Designing a minibinder for a HIT family protein

The target is a HIT family protein from Ligilactobacillus acidipiscis.

Target sequence: MCLFCQIIAHQIPSYKIWEGETTLIILDNAQDMNYHMLIMPKKHVTNIMACDQETLSHLIKVIQMISNHCIDHGFTGVNILNANGKAAGQLIQHLHFHLLARKNGWY

Starting binder sequence: MDPRFKFVAEQFKKAFEEAGDDPEKVKELYEEIRNMLIKQEKNVKKVYKDLGIGELKIPDFDGMDLDEMMDIILELLDEKYEERIKKIQ

The two are predicted to dock like this:
């Protein structure tokens, strides 16, 4: 059972941002105040190549929802990143998107 | 690995290897992890406030104290390091 599956099953705690029926958003790292969130399906899907279209479409809707929420709360931009496969830097083999909410931009 | 504790565990893995069985170094490392978790809790409260989600009814961090967080960190380190930490308690 992967780390994200353990979080979803409440076997390991997390700082939850939002939880829907099929999707979870958690805070990635609270040490750096970078507002870095992880968005993932609750079912175990290894990467984007293994993901069915309905699940992927729902994930994009959730990503849009949280992005709009950040803008509504004073953030001025978001970065969205997804790594698929070890060669691309995917460390946990459970599909997830990184979202970083920005207030002042990169500079 | 738990995303909240991944950063903390990786940062201290080398330090645990270097501490060996020195009880003073192991104690100092334990205290350092506690201090980082306290900072994490403060930062999470600010993140929740800035994101406007303090009213959410998903209380993972509200139901877990510092000792529980320490137990998870020790589990994410290998068995050898977990046993060494148990000796200083």
């Amino acid at each position: 059972m992967c780390l994200f599956c353990q979080i979803i099953a409440h076997q390991i705690p997390s700082y939850k941002i939002w939880e829907g029926e099929t999707t979870l958003i958690i805070l990635d790292n609270a040490q750096d105040m970078n507002y870095h969130m992880l968005i993932m399906p609750k079912k175990h899907v290894t990467n984007i190549m293994a993901c069915d279209q309905e699940t992927l479409s729902h994930l994009i809707k959730v990503i849009q929802m949280i992005s709009n929420h950040c803008i509504d709360h004073g953030f001025t931009g978001v970065n969205i990143l997804n790594a698929n496969g070890k060669a691309a830097g995917q460390l946990i083999q459970h599909l997830h998107f990184h979202l970083l909410a920005r207030k002042n931009g990169w500079y | 690995m738990d995303p909240r504790f991944k950063f903390v565990a990786e940062q201290f893995k080398k330090a645990f290897e270097e501490a060996g069985d020195d009880p003073e170094k192991v104690k100092e490392l334990y205290e350092e992890i506690r201090n980082m978790l306290i900072k994490q809790e403060k930062n999470v409260k600010k993140v929740y406030k800035d994101l406007g989600i303090g009213e959410l009814k998903i209380p993972d961090f509200d139901g877990m104290d510092l000792d529980e967080m320490m137990d998870i960190i020790l589990e994410l380190l290998d068995e050898k390091y977990e046993e060494r930490i148990k000796k200083i308690q």

All structures and binding effects here are computed rather than measured, and they may be mistaken.

Problem: The binder's Leu51, in helix 2, rests against the target's Met37 and Phe75, and its backbone hydrogen-bonds to the target's His69. What happens on changing Leu51 to Phe?

Solution: Predicted affinity falls, and the starting design remains the running best. The new design cannot be placed reliably on the target. A rigid ring may fit this hydrophobic spot less well than leucine does.

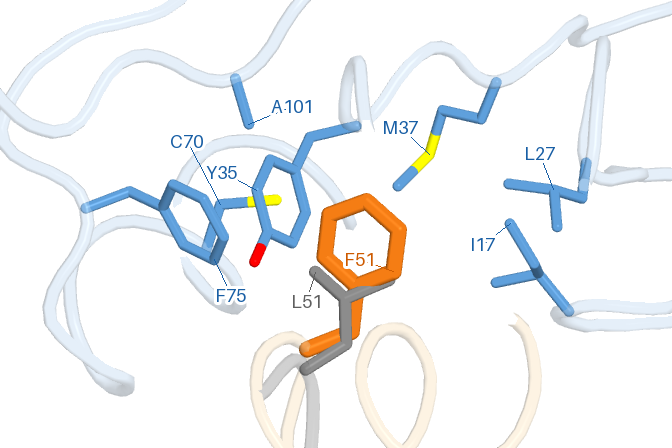
Leu51 to Phe near the target's Met37 and Phe75, with the old side chain gray, the new one orange and target residues blue. Only one of the repeated predictions is pictured each time, with dashes for its possible hydrogen bonds; the text follows the consensus of the predictions, so the two can differ.

Problem: Phe61, in a binder loop, leans on the target's Tyr15. How does Phe61 to Tyr fare?

Solution: The design is about level by the score and is not kept. Tyr61 makes no lasting target contact, while the binder's Val44 gains the target's Leu27. Touching Tyr15 from position 61 seems dispensable.

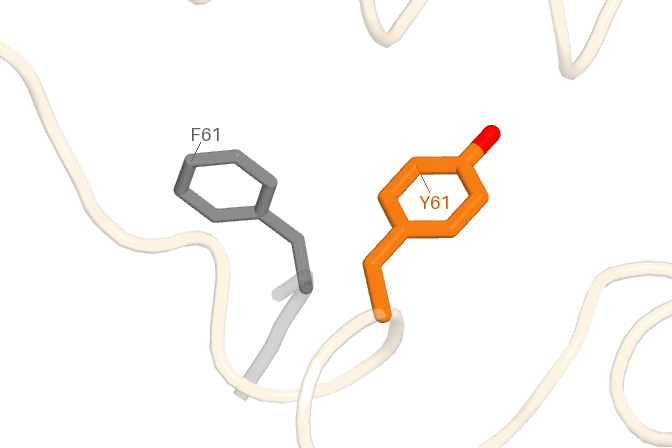
Phe61 to Tyr, with the old binder overlaid on the new pose and no target residue near enough to draw.

Problem: Gln40, in the binder's helix 2, touches the target's Tyr15 and hydrogen-bonds to both it and Gln31. What does Gln40 to Val do?

Solution: Predicted affinity hardly moves, so Gln40 stays. Valine cannot make those hydrogen bonds, but it sits against the target's Tyr15, Ala30 and Gln31. This packing, with new bonds from the binder's Gln11 and Asn43 to the target's Gln31, may offset the loss.

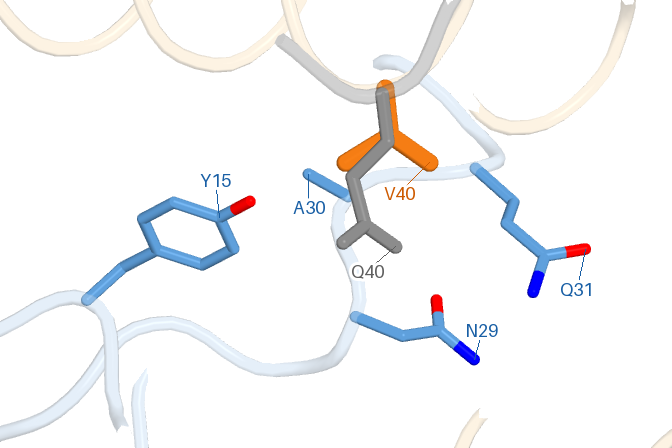
Gln40 to Val beside the target's Tyr15, Ala30 and Gln31.

Problem: Further along helix 2, the binder's Asn43 hydrogen-bonds to the backbone of the target's Ala30 and touches Ala30 and Met33. What follows from Asn43 to His?

Solution: The replacement is predicted to impair binding and is dropped. No dependable pose emerges. The larger histidine ring may be unable to approach the target's loop as the small amide does.

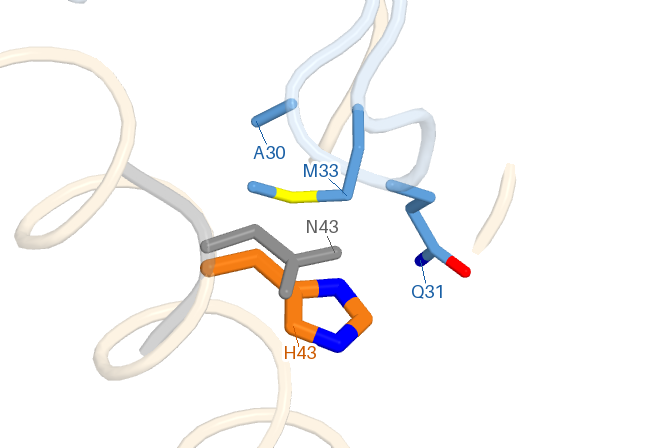
Asn43 to His near the target's Ala30, Gln31 and Met33.

Problem: Asp60, in a binder loop, touches the target's Ser14 and hydrogen-bonds to its side chain and backbone. What is the effect of Asp60 to Val?

Solution: Predicted affinity rises sharply, and this design becomes the running best. Val60 only grazes the target's Ser14 and Lys16, but the pose shifts. The binder's Phe5 and Val8 now meet the target's Pro13, and its Phe7 meets Ile12, while its Pro3 and Arg4 lose some contacts. Giving up the polar tether probably permits a placement with better hydrophobic packing.

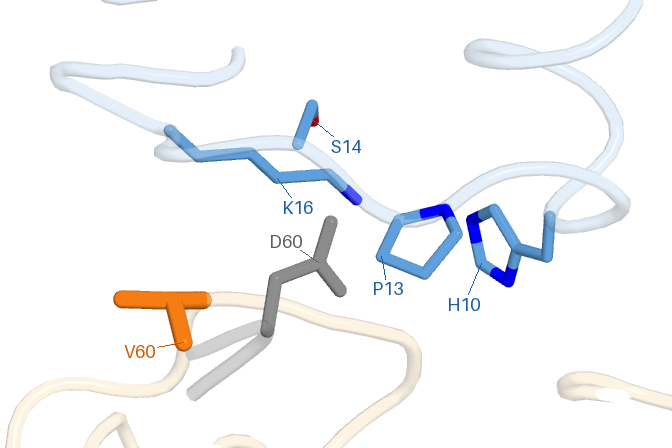
Asp60 to Val near the target's Pro13, Ser14 and Lys16.

Problem: In the running best, the binder's Gln40 hydrogen-bonds to the target's Tyr15 and lies against Ala30 and Gln31. How does Gln40 to Leu compare?

Solution: It is far inferior by the score and is discarded. Leu40 touches only the target's Ala30, the pose moves, and the binder's Phe5, Phe7 and Val8 lose their hold on the target's Ile12 and Pro13. Valine was tolerated earlier without the hydrogen bond, so leucine's shape, or a greater need for that bond in this pose, may be responsible.

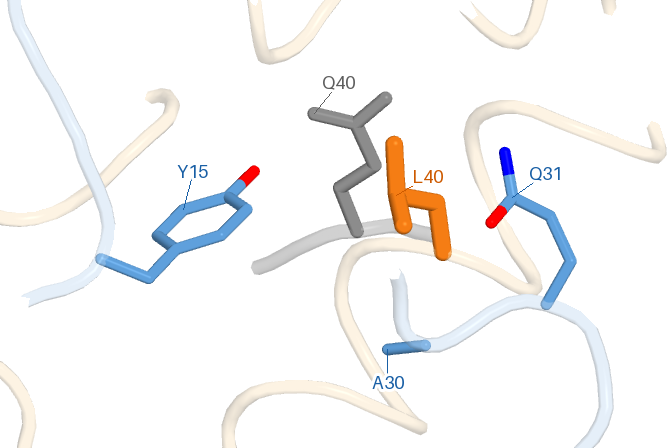
Gln40 to Leu beside the target's Tyr15, Ala30 and Gln31.

Problem: The binder's Lys46, in helix 2, lies along the target's Met33. What comes of changing Lys46 to Leu?

Solution: The replacement is predicted to diminish binding greatly, and Lys46 is retained. The model finds no trustworthy placement for the binder. Leucine would seem a natural partner for methionine, so the original contact does not explain this; lysine's reach or charge may matter.

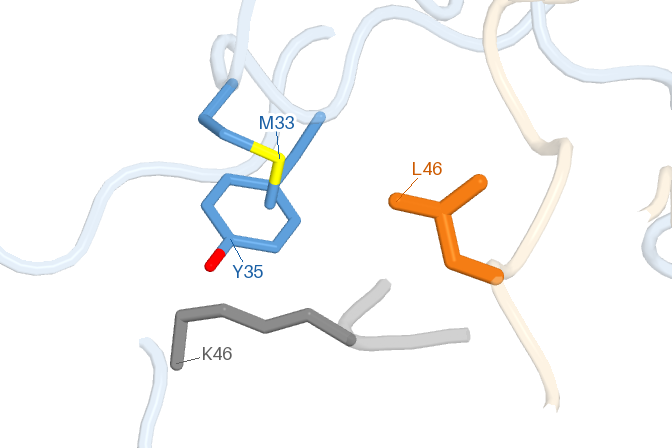
Lys46 to Leu, overlaid on the earlier pose, near the target's Met33 and Tyr35.

Problem: Phe7, in the binder's helix 1, sits against the target's Ile12. What results from Phe7 to Tyr?

Solution: Predicted binding is essentially unchanged, and the running best stands. Tyr7 makes the same contact, suggesting that the ring does the work and the hydroxyl adds little.

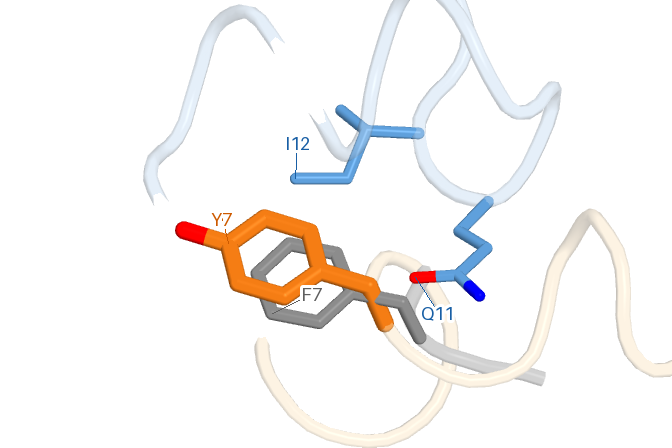
Phe7 to Tyr beside the target's Gln11 and Ile12.

Problem: The binder's Met36, in helix 2, hydrogen-bonds through its backbone to the target's Gln31. What happens with Met36 to Phe?

Solution: The two designs are roughly equal by the score, so Met36 stays. Phe36 keeps the backbone bond and adds side-chain contact with the target's Gln31, which the binder's Gln40 stops touching. These and other exchanges near the target's Pro13 appear to cancel out.

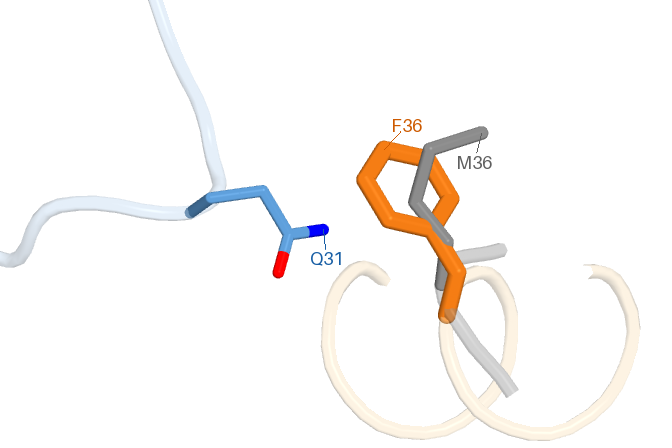
Met36 to Phe next to the target's Gln31.

Problem: Leu66, in the binder's helix 3, rests on the target's Tyr15. How does Leu66 to Val perform?

Solution: Predicted affinity drops, and the replacement is set aside. Val66 scarcely reaches the target's Tyr15, and the binder's Met70 loses contact with it too. The shorter side chain probably leaves that ring less well covered.

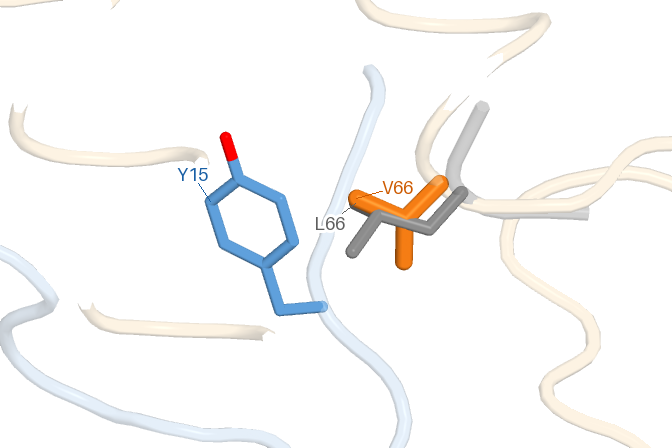
Leu66 to Val next to the target's Tyr15.

Problem: The binder's Asp50, in helix 2, touches and hydrogen-bonds to the target's Tyr35 and forms a salt bridge with its Lys103. What does Asp50 to Phe bring?

Solution: It is predicted to impair binding severely and is not adopted. Phe50 lies against the target's Tyr35, Phe75 and Lys103, but can form neither polar interaction, and the binder's Val47 loses the target's Leu27. Added nonpolar surface seems a poor substitute for a well-placed carboxylate.

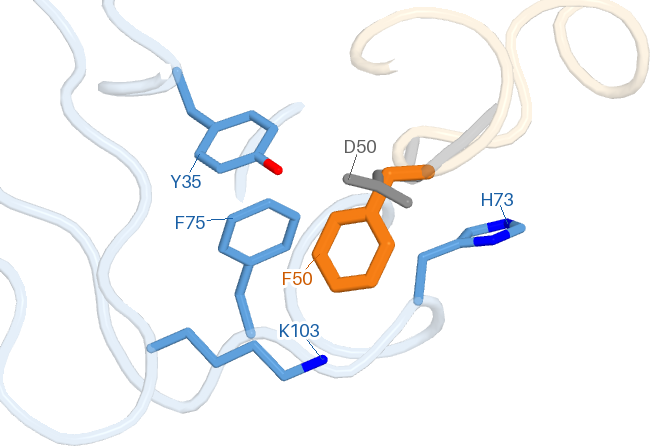
Asp50 to Phe among the target's Tyr35, Phe75 and Lys103.

Problem: Ile58, in a binder loop, has no consistent contact with the target. What is the outcome of Ile58 to Ser?

Solution: The replacement is predicted to improve binding and joins Val60 in the running best. Ser58 touches the target's Glu19 and hydrogen-bonds to its backbone. The binder's Gly52 also gains a backbone bond to the target's His69, and its Leu56 reaches the target's Ile66. A small polar residue likely lets the loop settle along the target's strand.

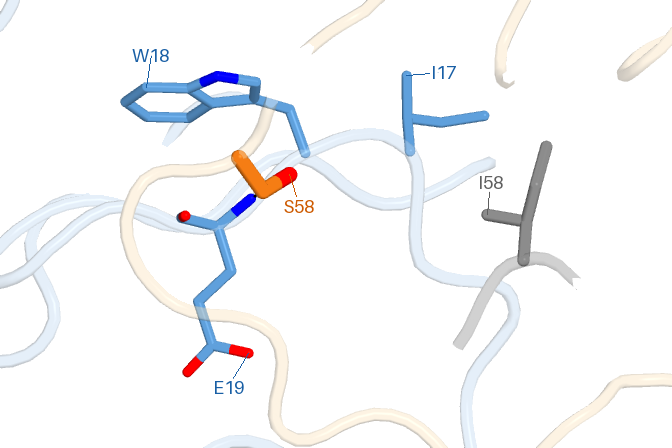
Ile58 to Ser near the target's Ile17, Trp18 and Glu19, with the old binder overlaid on the new pose.

Problem: In the same binder loop, Ile53 contacts the target's Ile17. What follows from Ile53 to Thr?

Solution: This design is inferior by the score, so Ile53 remains. Thr53 still touches the target's Ile17, but a smaller side chain bearing a hydroxyl is probably a poorer match for that hydrophobic partner.

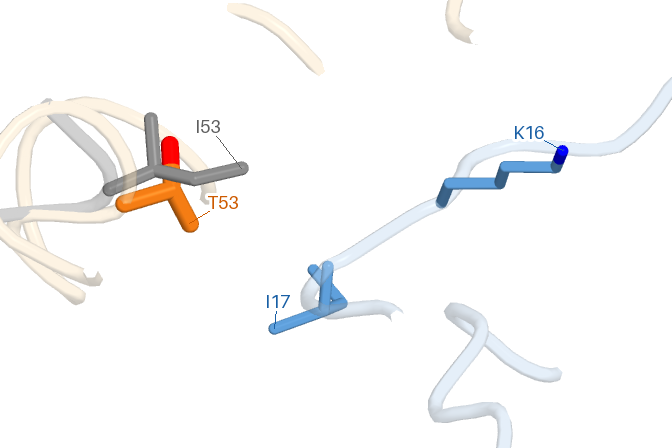
Ile53 to Thr beside the target's Lys16 and Ile17.

Problem: The binder's loop residue Phe61 now has no stable target contact. How does Phe61 to Asp turn out?

Solution: Predicted affinity falls steeply, and the design is rejected. Asp61 makes no stable contact either, but the pose shifts, separating the binder's Phe7 and Val8 from the target's Ile12 and Pro13. Since tyrosine was tolerated, an aromatic ring here may support the binder's own shape.

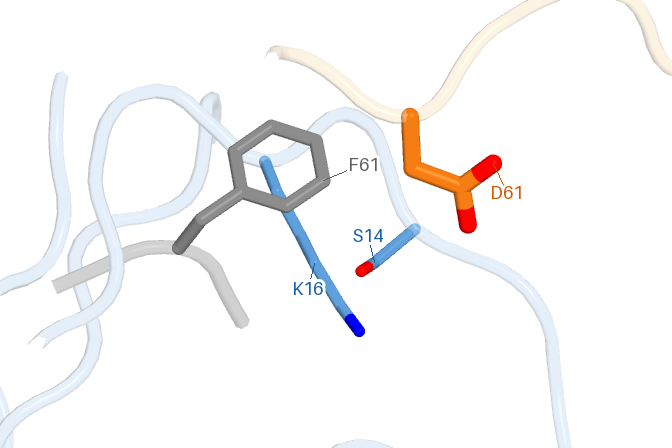
Phe61 to Asp near the target's Ser14 and Lys16, with the old binder overlaid on the new pose.

Problem: The binder's Leu51 still nestles against the target's Met37 and Phe75, with a backbone bond to the target's His69. What does Leu51 to Thr do?

Solution: A large loss of binding is predicted, and Leu51 is kept. As with phenylalanine, the pose is uncertain. With both a bulkier and a smaller, more polar residue faring worse, the site appears to want leucine's size and nonpolar character together.

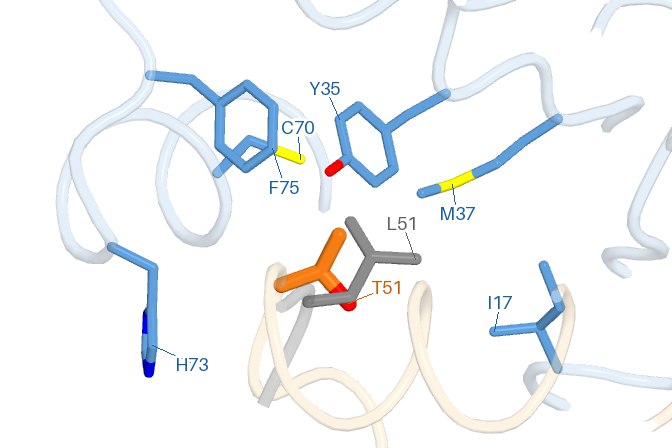
Leu51 to Thr near the target's Tyr35, Met37 and Phe75.

Problem: Tyr48, in the binder's helix 2, touches the target's Ile17 and hydrogen-bonds to the backbone of its Lys16. What happens on changing Tyr48 to Ile?

Solution: The replacement is predicted to diminish binding and goes no further. Ile48 holds no regular target contact, and the binder's Gln40 loses its bond to the target's Tyr15. Isoleucine apparently lacks the length, as well as the hydroxyl, to engage the target's strand.

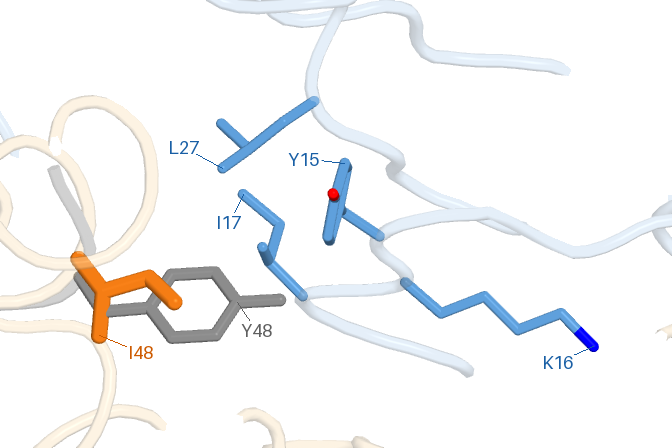
Tyr48 to Ile near the target's Tyr15, Lys16, Ile17 and Leu27.

Problem: The binder's Val47, in helix 2, sits among the target's Leu27, Met33 and Tyr35. How does Val47 to Lys fare?

Solution: It is superior by the score and enters the running best alongside Ser58 and Val60. Lys47 touches the target's Leu27, Asp32 and Tyr35, and hydrogen-bonds to Asn29 and the backbones of Gln31 and Asn34. The binder's Asn43 trades its bond with the target's Ala30 for one with Asp32. Lysine probably suits the site because its carbon chain preserves packing while its amino group reaches the loop's oxygen atoms.

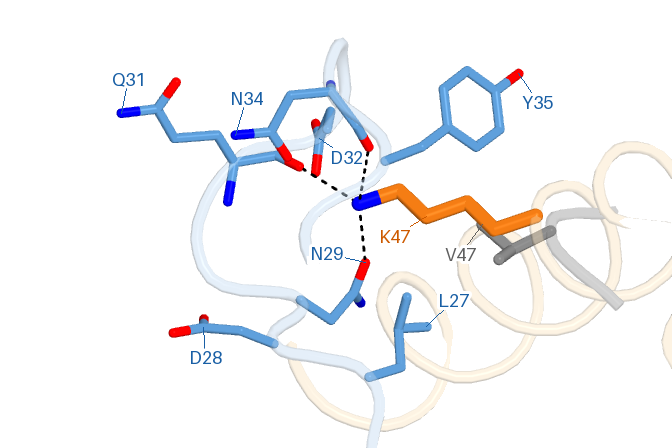
Val47 to Lys among the target's Leu27, Asn29, Gln31, Asp32, Asn34 and Tyr35.

Problem: With Lys47 in place, the binder's Ile53 continues to touch the target's Ile17. What does Ile53 to Thr give in this setting?

Solution: Predicted affinity again falls, leaving the running best unchanged. Thr53 keeps the contact, although the binder's Lys47 loses touch with the target's Asp32. The repeated result supports a preference for a larger nonpolar residue at position 53.

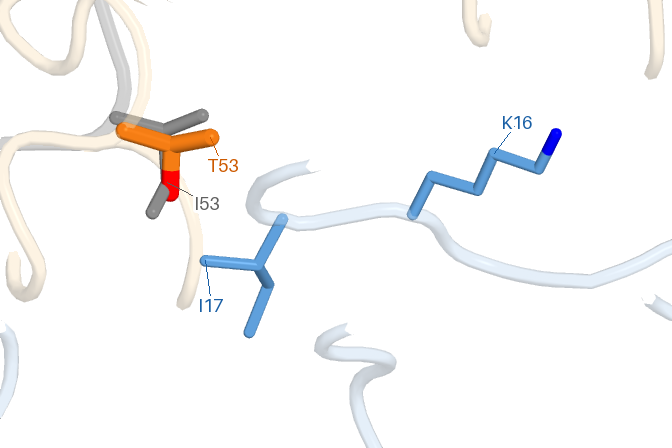
Ile53 to Thr in the Lys47 design, beside the target's Lys16 and Ile17.

Problem: The binder's Phe61 still lacks a persistent target contact. What is the effect of Phe61 to Asp on the Lys47 design?

Solution: The design is much inferior by the score and is not carried forward. Asp61 stays off the target, and the binder's Phe7 and Val8 once more lose the target's Ile12 and Pro13. The effect is presumably indirect, perhaps from putting a charge where the binder needs a ring.

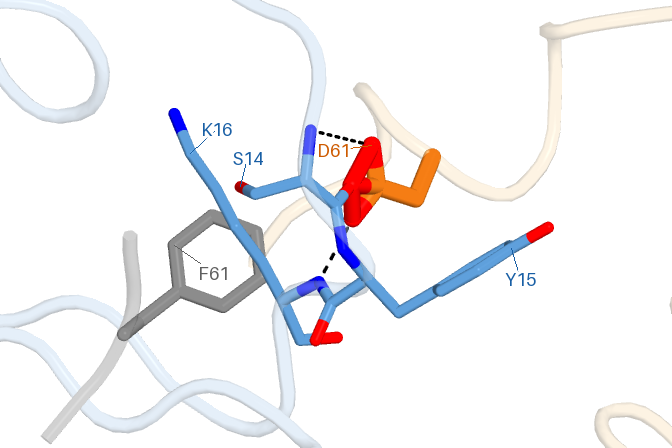
Phe61 to Asp near the target's Ser14, Tyr15 and Lys16, with the old binder overlaid on the new pose.

The best design overall combines Val47 to Lys, Ile58 to Ser and Asp60 to Val. It is far superior to the start by the score, and its interface is predicted with confidence.

Final binder sequence: MDPRFKFVAEQFKKAFEEAGDDPEKVKELYEEIRNMLIKQEKNVKKKYKDLGIGELKSPVFDGMDLDEMMDIILELLDEKYEERIKKIQ

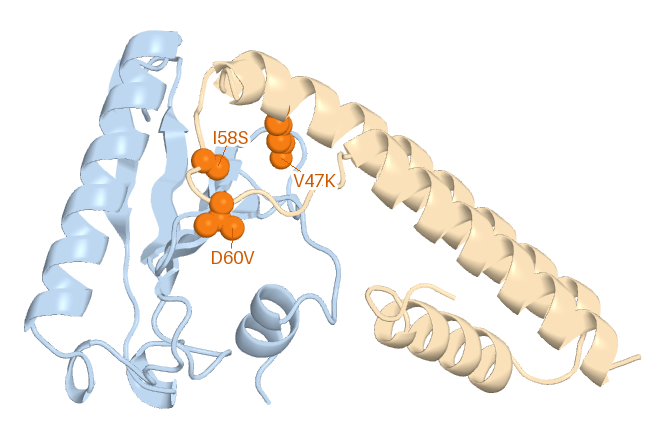
The final complex, with the target pale blue, the binder pale orange and the side chains changed from the start as orange spheres.

The predictions favor a binder whose helix 2 combines fitted hydrophobic residues with polar ones that reach specific partners. Leu51 suits the patch around the target's Tyr35 and Phe75, and Asp50 bonds to the target's Tyr35. The long, charged Lys47 and the small amide of Asn43 engage the target's loop around Asn29 and Asp32. Lysine is preferred to leucine at binder position 46, and Tyr48 reaches the target's Lys16 backbone.

In the following binder loop, the predictions favor Ile53 against the target's Ile17, a small polar Ser58 at the target's Glu19, and valine over aspartate at 60, which in the final design lies along the target's Glu19 to Glu21. Nonpolar cover also appears useful: the binder's Phe5, Phe7 and Val8 on the target's Ile12 and Pro13, and its Leu66 on the target's Tyr15.

On the binder, the predictions argue against leucine at 40, histidine at 43, phenylalanine at 50, phenylalanine or threonine at 51, and shorter side chains at 48, 53 and 66. They also favor keeping position 61 aromatic rather than acidic, even though it makes no lasting contact with the target.